# Interface edits in a nanobody against a Chloroflexota DUF4286 family protein

The target was a DUF4286 family protein from Chloroflexota.

Target sequence: MSNAVLLVYTNCPAEREAEFNRWYDEVHIPDLLREVPGIEAARRYRLSGPAPAMQLRDGSSAVAQYLAVYEITTDDTRGFMRRITEVSQDLGRRGRMFDGLQLVAAVTYTALGERQTAPA

Starting nanobody, numbered sequentially along the chain: QVQLQESGGGLVQAGGSLRLSCAASRSDFLPLSSNWYRQPPGMQRELVATIWMFGLITYADSVKGRFTISRDRARNTVYLQMNSLKPEDTGVYYCNARVFDLDVFEFASYWGQGTQVTVSS

A model of the two together, with the target as the first chain:
């Protein structure tokens, strides 16, 4: 088992931002923490400054306004991605997903070493 | 890896309707969005409509109110219903899927071959 992070980049319609954030924080993250083995913690972030336009692998350009960071433990990041995908689709079938979600990208990184912390 | 096949194009009089279909050969990937693009004669390809993973739908301004994108997950098929067609809607229509491919652990974009739509005045 190794430590990793999953980074999930998202947008939503501007007029539904409050609904999106409530759903994400109060419904979605709790559901994932409960139903996806290996998620240790989650925190969400909003883009705080200007970002350069980035060209995606499909030739399109996107800037994600929101980032969810999941701290995970897994021996198989591909298997983890398959599992969270299956859970998310099942949550959709159960009416628990926000229909305005724009999933821009998701990526995993594996830890190179121990967490380093600032001196007290 | 994934093949997309458009159908339903053709010649139609202005004011008429066509329904385009885009069938995917496989379903073992995470679809992030399904898109319709068009390429008018002598112009660049332009985005027409998108249906996102959990049902958000967006349209180009030029087609709002006339075109409807929809999806049948059981058939792995995305549709574009085009009503009140105008000569300026003439072009090659392409379907596109942005996906996370679970077999190779990669984000990918797959394109169909295109279907011709011609709207006569």
């Amino acid at each position: 088992m190794s430590n990793a992070v999953l980074l999930v980049y998202t947008n939503c319609p501007a007029e539904r931002e409050a609904e999106f954030n409530r759903w994400y924080d109060e419904v979605h993250i709790p559901d994932l923490l409960r139903e996806v083995p290996g998620i240790e913690a989650a925190r969400r972030y909003r883009l705080s400054g200007p970002a350069p336009a980035m060209q995606l692998r499909d030739g399109s350009s996107a800037v994600a306004q929101y980032l969810a960071v999941y701290e995970i433990t897994t021996d198989d990041t591909r298997g983890f991605m398959r599992r969270i995908t299956e859970v998310s689709q099942d949550l959709g079938r159960r009416g628990r997903m926000f229909d305005g979600l724009q999933l821009v990208a998701a990526v995993t990184y594996t830890a190179l070493g121990e967490r380093q912390t600032a001196p007290a | 890896q994934v093949q997309l096949q458009e159908s339903g194009g053709g010649l139609v009089q202005a004011g008429g309707s066509l329904r385009l279909s885009c069938a995917a050969s496989r379903s073992d990937f995470l679809p992030l969005s399904s898109n319709w693009y068009r390429q008018p004669p002598g112009m660049q390809r332009e985005l027409v409509a998108t249906i996102w993973m959990f049902g958000l739908i967006t349209y180009a301004d030029s087609v709002k109110g006339r075109f409807t994108i929809s999806r049948d997950r059981a058939r792995n098929t995305v549709y574009l219903q085009m009503n009140s067609l105008k000569p300026e809607d003439t072009g090659v229509y392409y379907c596109n899927a942005r996906v996370f491919d679970l077999d190779v652990f990669e984000f990918a974009s797959y394109w169909g071959q295109g279907t011709q739509v011609t709207v006569s005045s």

All structures and binding effects described here were predicted by computation, and none was measured.

## CDR2 and the flanks of CDR3

Round 1 combined G55L, L56K and R98Y in the binder. G55 grazed target D99, while L56 lay against target P13, G100 and Q102 and shared a backbone hydrogen bond with D99. Binder R98 formed a salt bridge with target D58 and hydrogen-bonded to the backbone of target V104. With these edits applied, binding was expected to weaken sharply. No reliable pose emerged. Losing the salt bridge may have contributed, but the edits were not separated, and the starting sequence remained the working design.

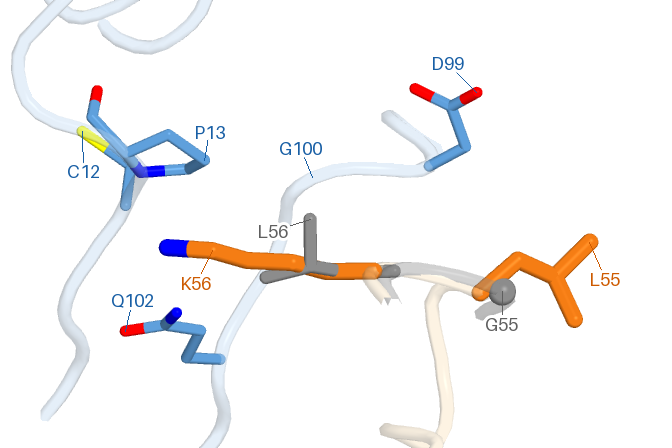
L56K and G55L overlaid on the earlier pose near target P13, D99 and Q102, with old side chains gray, new ones orange and target residues blue. Only one of the repeated predictions is pictured each time, with dashes for its possible hydrogen bonds; the description keeps to bonds found in a majority of the models.

Round 2 made F54I, V104D and S109H. Binder F54 rested on target M97 and L101, V104 brushed target R78, and S109 met target D58. Under these edits, predicted binding was far worse. The variant could not be placed with confidence, leaving no contacts to explain the loss.

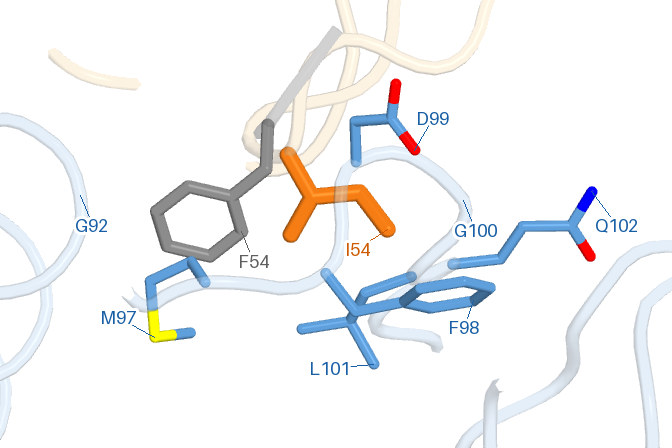
F54I overlaid on the earlier pose near target G92, M97 and L101.

Round 3 tested S109Y, replacing the serine beside target D58. Introducing it kept the predicted affinity about the same, and it was not retained. The tyrosine reached target R57 as well as D58, and binder F54 and D103 gained contacts with target D99 and R78, respectively. Broader contact was evidently not enough.

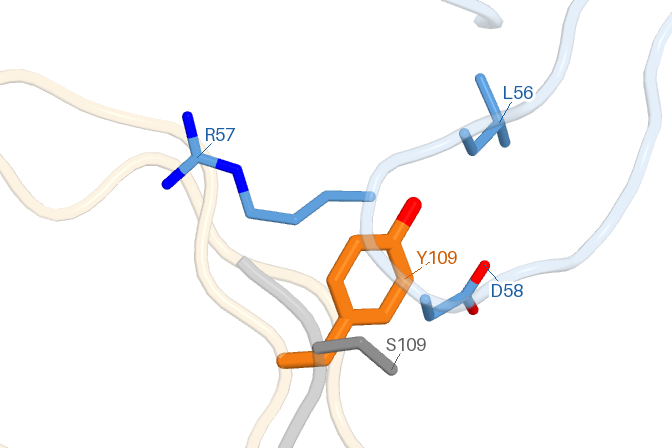
S109Y beside target L56, R57 and D58.

Round 4 applied F54L alone, changing the ring that covered target M97 and L101. Against the working design, it was predicted to leave a much poorer binder, with no dependable pose. Leucine is also hydrophobic, so this target loop probably needed the size or flat face of phenylalanine. The same need could explain round 2.

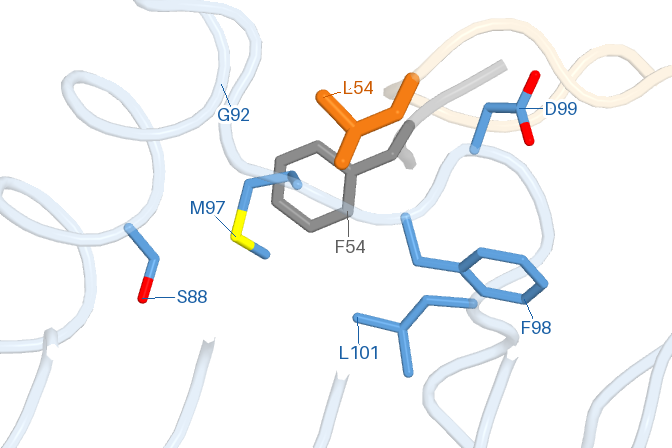
F54L near target S88, G92, M97 and L101.

## CDR1 and the neighbouring loops

Round 5 made L32I in CDR1, where the leucine touched target L103. The computed outcome was no real change in binding, and the edit was set aside. Isoleucine kept that contact, suggesting that either aliphatic shape suited the strand. Binder L102 also reached target T85, and binder F107 reached target L103.

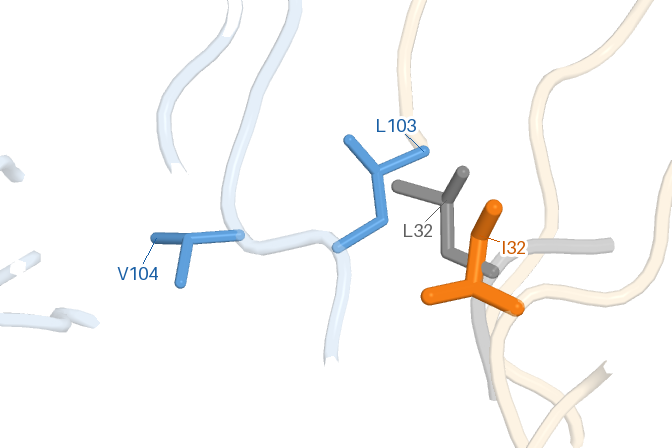
L32I beside target L103 and V104.

Round 6 combined W52N, L56R and F100Y. Binder W52 lay on target Q102, L56 met target P13, D99, G100 and Q102, and F100 sat against target M81. In the prediction, the set appeared to compromise binding severely, and it was discarded. No pose was trustworthy. Removing the tryptophan ring or placing a hydroxyl near methionine might have hurt, but no single edit could be blamed.

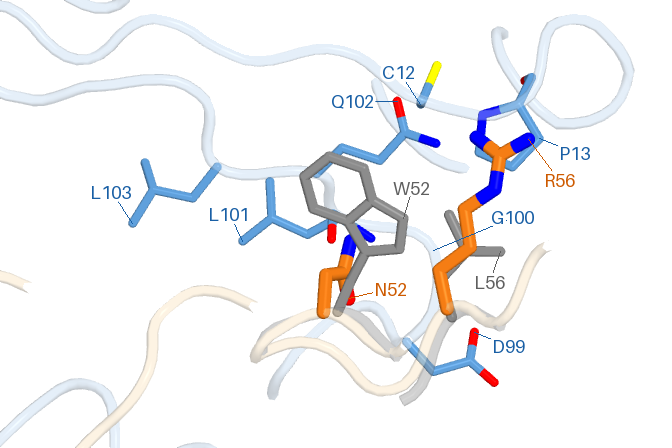
L56R and W52N overlaid on the earlier pose near target P13, D99 and Q102.

Round 7 tested L30H at a CDR1 leucine touching T85 on a target helix. With this edit, binding was expected to persist largely unchanged, and leucine stayed. The histidine leaned on target Q89 instead, apparently exchanging one contact for another of similar worth.

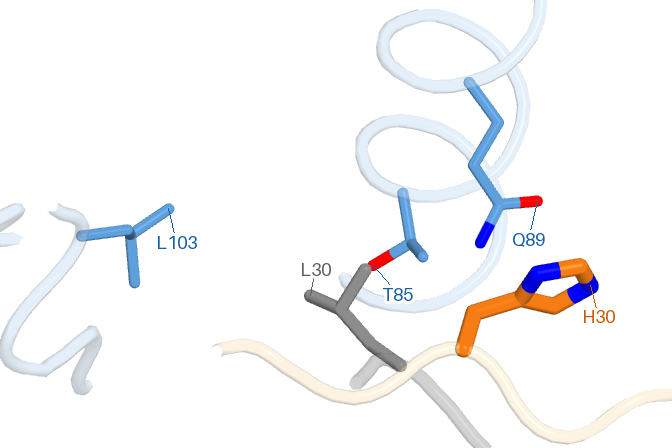
L30H near target T85, Q89 and L103.

## The target loops at D58 and D99

Round 8 made S109L at the serine next to target D58. Modelled binding was better under this edit, and it entered the working design. Leucine still contacted D58, while the salt bridge from binder E106 to target R57 disappeared. Leucine may have fitted this loop better than serine or the bulkier tyrosine, but the contacts alone did not explain the gain.

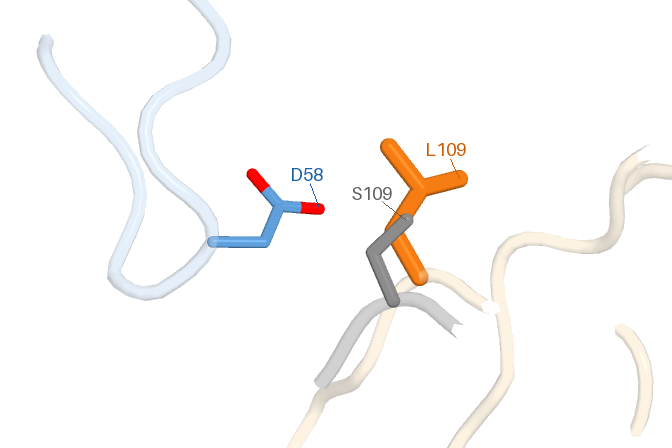
S109L beside target D58.

Round 9 applied L56G, removing the binder side chain that lay against target P13, G100 and Q102. Introducing glycine raised the predicted affinity, and the edit was carried forward. The backbone hydrogen bond to target D99 survived, although the side-chain packing was lost, as was a contact between binder F105 and target R82. Glycine may have let the backbones pair with less strain or crowding, which the lysine and arginine tried earlier would not have offered.

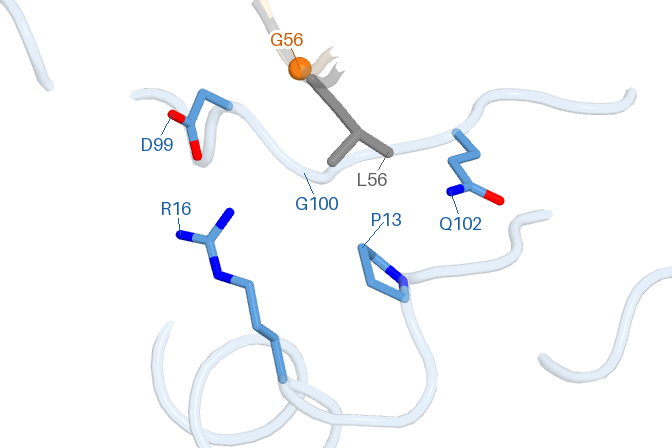
L56G near target P13, D99, G100 and Q102.

## The helical face and adjoining strand

Round 10 combined F54I, F105N and F107K. Binder F54 now touched target S88, G92, M97 and L101. Binder F105 covered target T77, R78 and M81, and F107 covered target A105 and A106. The edits were predicted to leave a far poorer binder than the working design. No credible pose remained, plausibly because so much aromatic packing was removed at once.

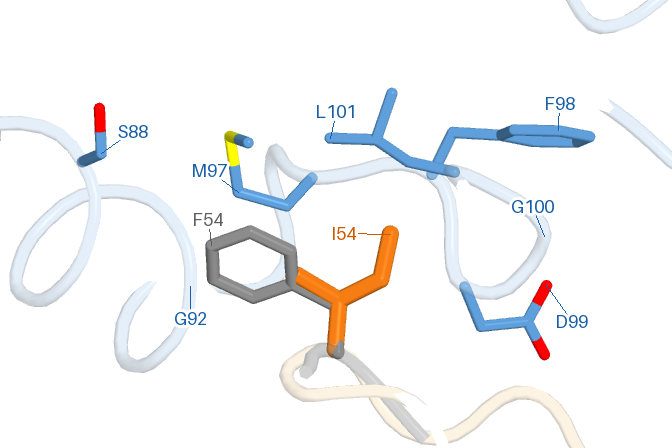
F54I overlaid on the earlier pose near target S88, G92, M97 and L101.

Round 11 made W52R, F54Y and L102H. Binder W52 contacted target Q102, F54 sat among target S88, G92, M97 and L101, and L102 touched target R82. The computed outcome was a large loss of binding, and the edits were dropped. R52 still met target Q102, Y54 hydrogen-bonded to the backbone of target S88 while keeping its other neighbours, and H102 reached target R82 and T85. These contacts did not account for the loss, though burying more polar groups may have been costly.

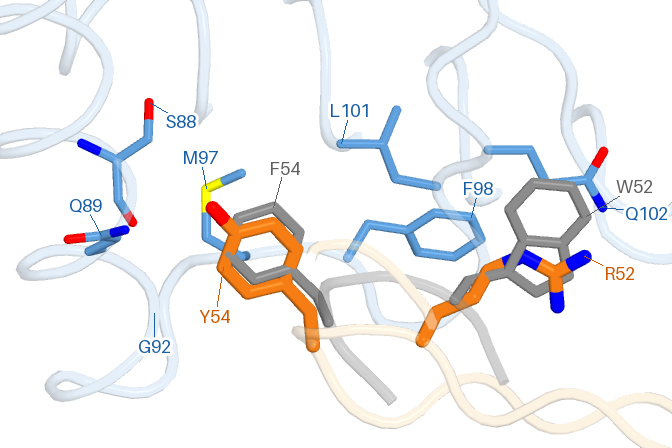
F54Y and W52R near target S88, M97, L101 and Q102.

Round 12 tested L30M, with the leucine now resting on target Q89. In the prediction, the edit appeared neutral, and it was not kept. Methionine held the same contact, which together with the histidine result suggested a tolerant position.

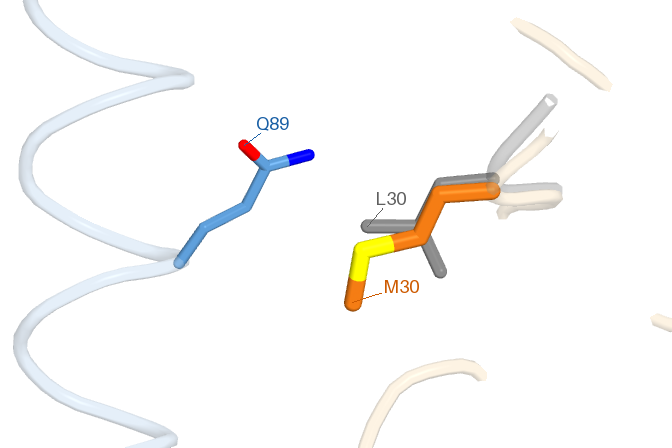
L30M beside target Q89.

Round 13 combined L32I, L102F and F105V. Binder L32 touched target L103, L102 touched target R82, and F105 lay across target T77, R78 and M81. With the edits applied, binding was expected to strengthen, and all three joined the working design. I32 kept its partner, and V105 met target R78 and R82. F102 spread over target R82, T85, E86 and Q89, with a backbone hydrogen bond to R82. Elsewhere, binder Y37 hydrogen-bonded to target D58, and binder L30 and M53 reached target T85 and L103, respectively. Wider coverage of the helix by F102 was a plausible cause, but only L32I had been tried alone, with little effect.

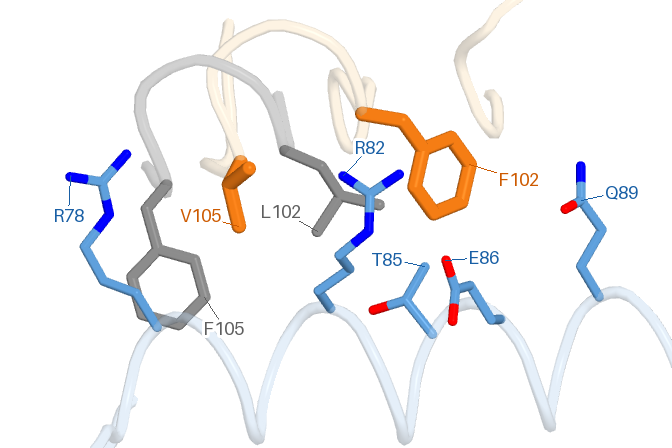
L102F and F105V near target R78, R82, T85, E86 and Q89, with the old binder overlaid on the new pose.

Round 14 made I32L, F54I and V104D. Binder I32 contacted target L103, F54 contacted target G92, M97 and L101, and the backbone of V104 hydrogen-bonded to target R78. Under these edits, predicted binding was much worse, and the working design stood. No pose could be trusted. Given rounds 4 and 5, loss of the F54 ring was the likeliest cause, although V104D was never tested alone.

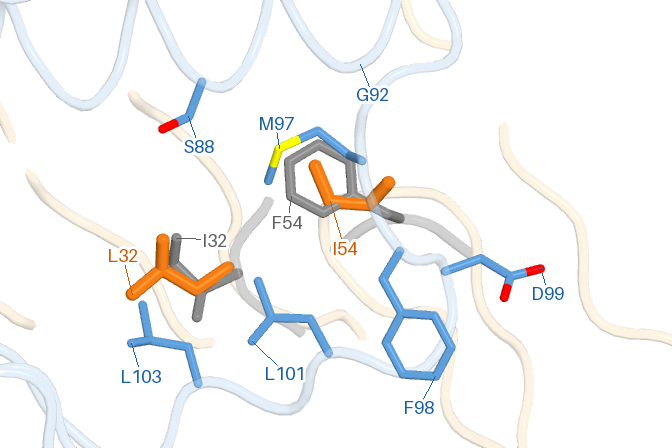
F54I and I32L near target G92, M97, L101 and L103.

Round 15 combined N35Y, F100I and A108L. Binder N35 and A108 only skimmed target D58 and R57, respectively, whereas F100 pressed on target M81, R82 and T85. Introducing the set lowered the predicted affinity, and it was not adopted. Y35 found no stable partner, L108 stayed marginal, and I100 only grazed target M81 and T85. Binder L30 and M53 lost contacts and F102 lost its hydrogen bond, although other contacts formed, including the salt bridge from binder E106 to target R57. Weaker packing on the helix may have outweighed these gains.

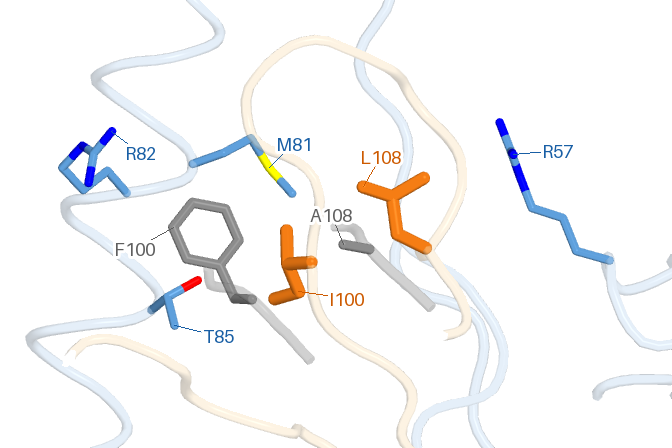
F100I and A108L near target R57, M81, R82 and T85.

Round 16 tested W52Y at the tryptophan lying on target Q102. Against the working design, it was predicted to give a poorer binder, so tryptophan stayed. Tyrosine still touched Q102, and binder D103 and F107 gained contacts. However, binder L30, Y37 and M53 lost their links to target T85, D58 and L103, respectively. The larger indole ring may have helped seat the whole interface.

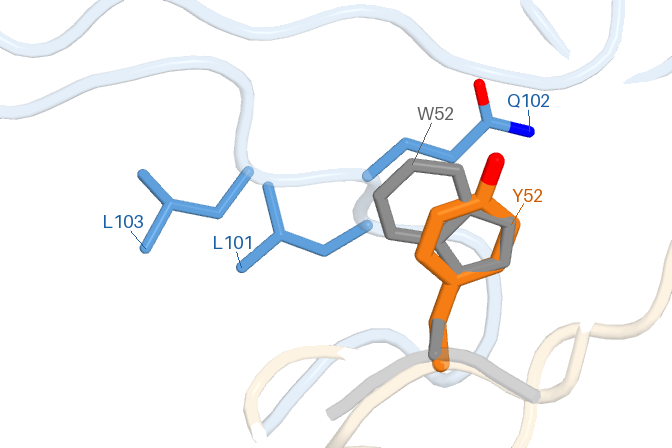
W52Y beside target L101, Q102 and L103.

## The interface as a whole

The best design came from round 13 and carried L32I, L56G, L102F, F105V and S109L. Its interface was modelled with confidence, and it was predicted to bind far better than the starting nanobody.

Final sequence: QVQLQESGGGLVQAGGSLRLSCAASRSDFLPISSNWYRQPPGMQRELVATIWMFGGITYADSVKGRFTISRDRARNTVYLQMNSLKPEDTGVYYCNARVFDFDVVEFALYWGQGTQVTVSS

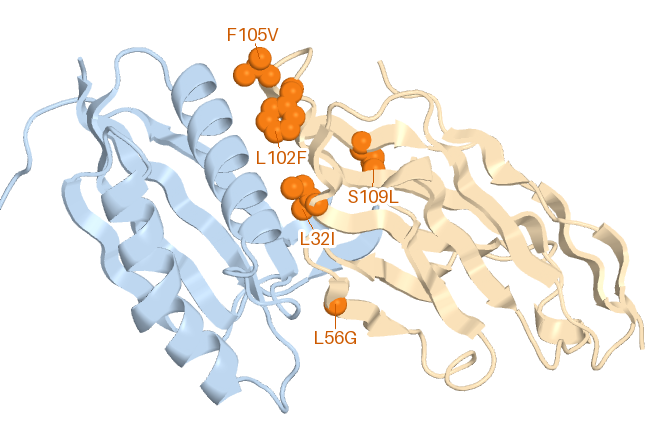
The final complex, with the target pale blue, the binder pale orange and side chains that differ from the start as orange spheres.

The predictions favored large aromatic side chains in CDR2, with single edits supporting phenylalanine at binder position 54, against target M97 and L101, and tryptophan at 52, against target Q102. Single edits also favored glycine at 56, paired with the backbone of target D99, and leucine at 109 beside target D58. Support was less direct for binder F100 and F102 along the target helix, F107 on target M81 and A106, and R98 bonding to the backbone of target L103 and V104, because these changed only in combinations. Binder positions 30 and 32 tolerated the substitutions tried alone.

The predictions argued against an aliphatic residue at 54 or a smaller ring at 52, and against combinations that replaced the binder's hydrophobic contacts with polar or charged side chains.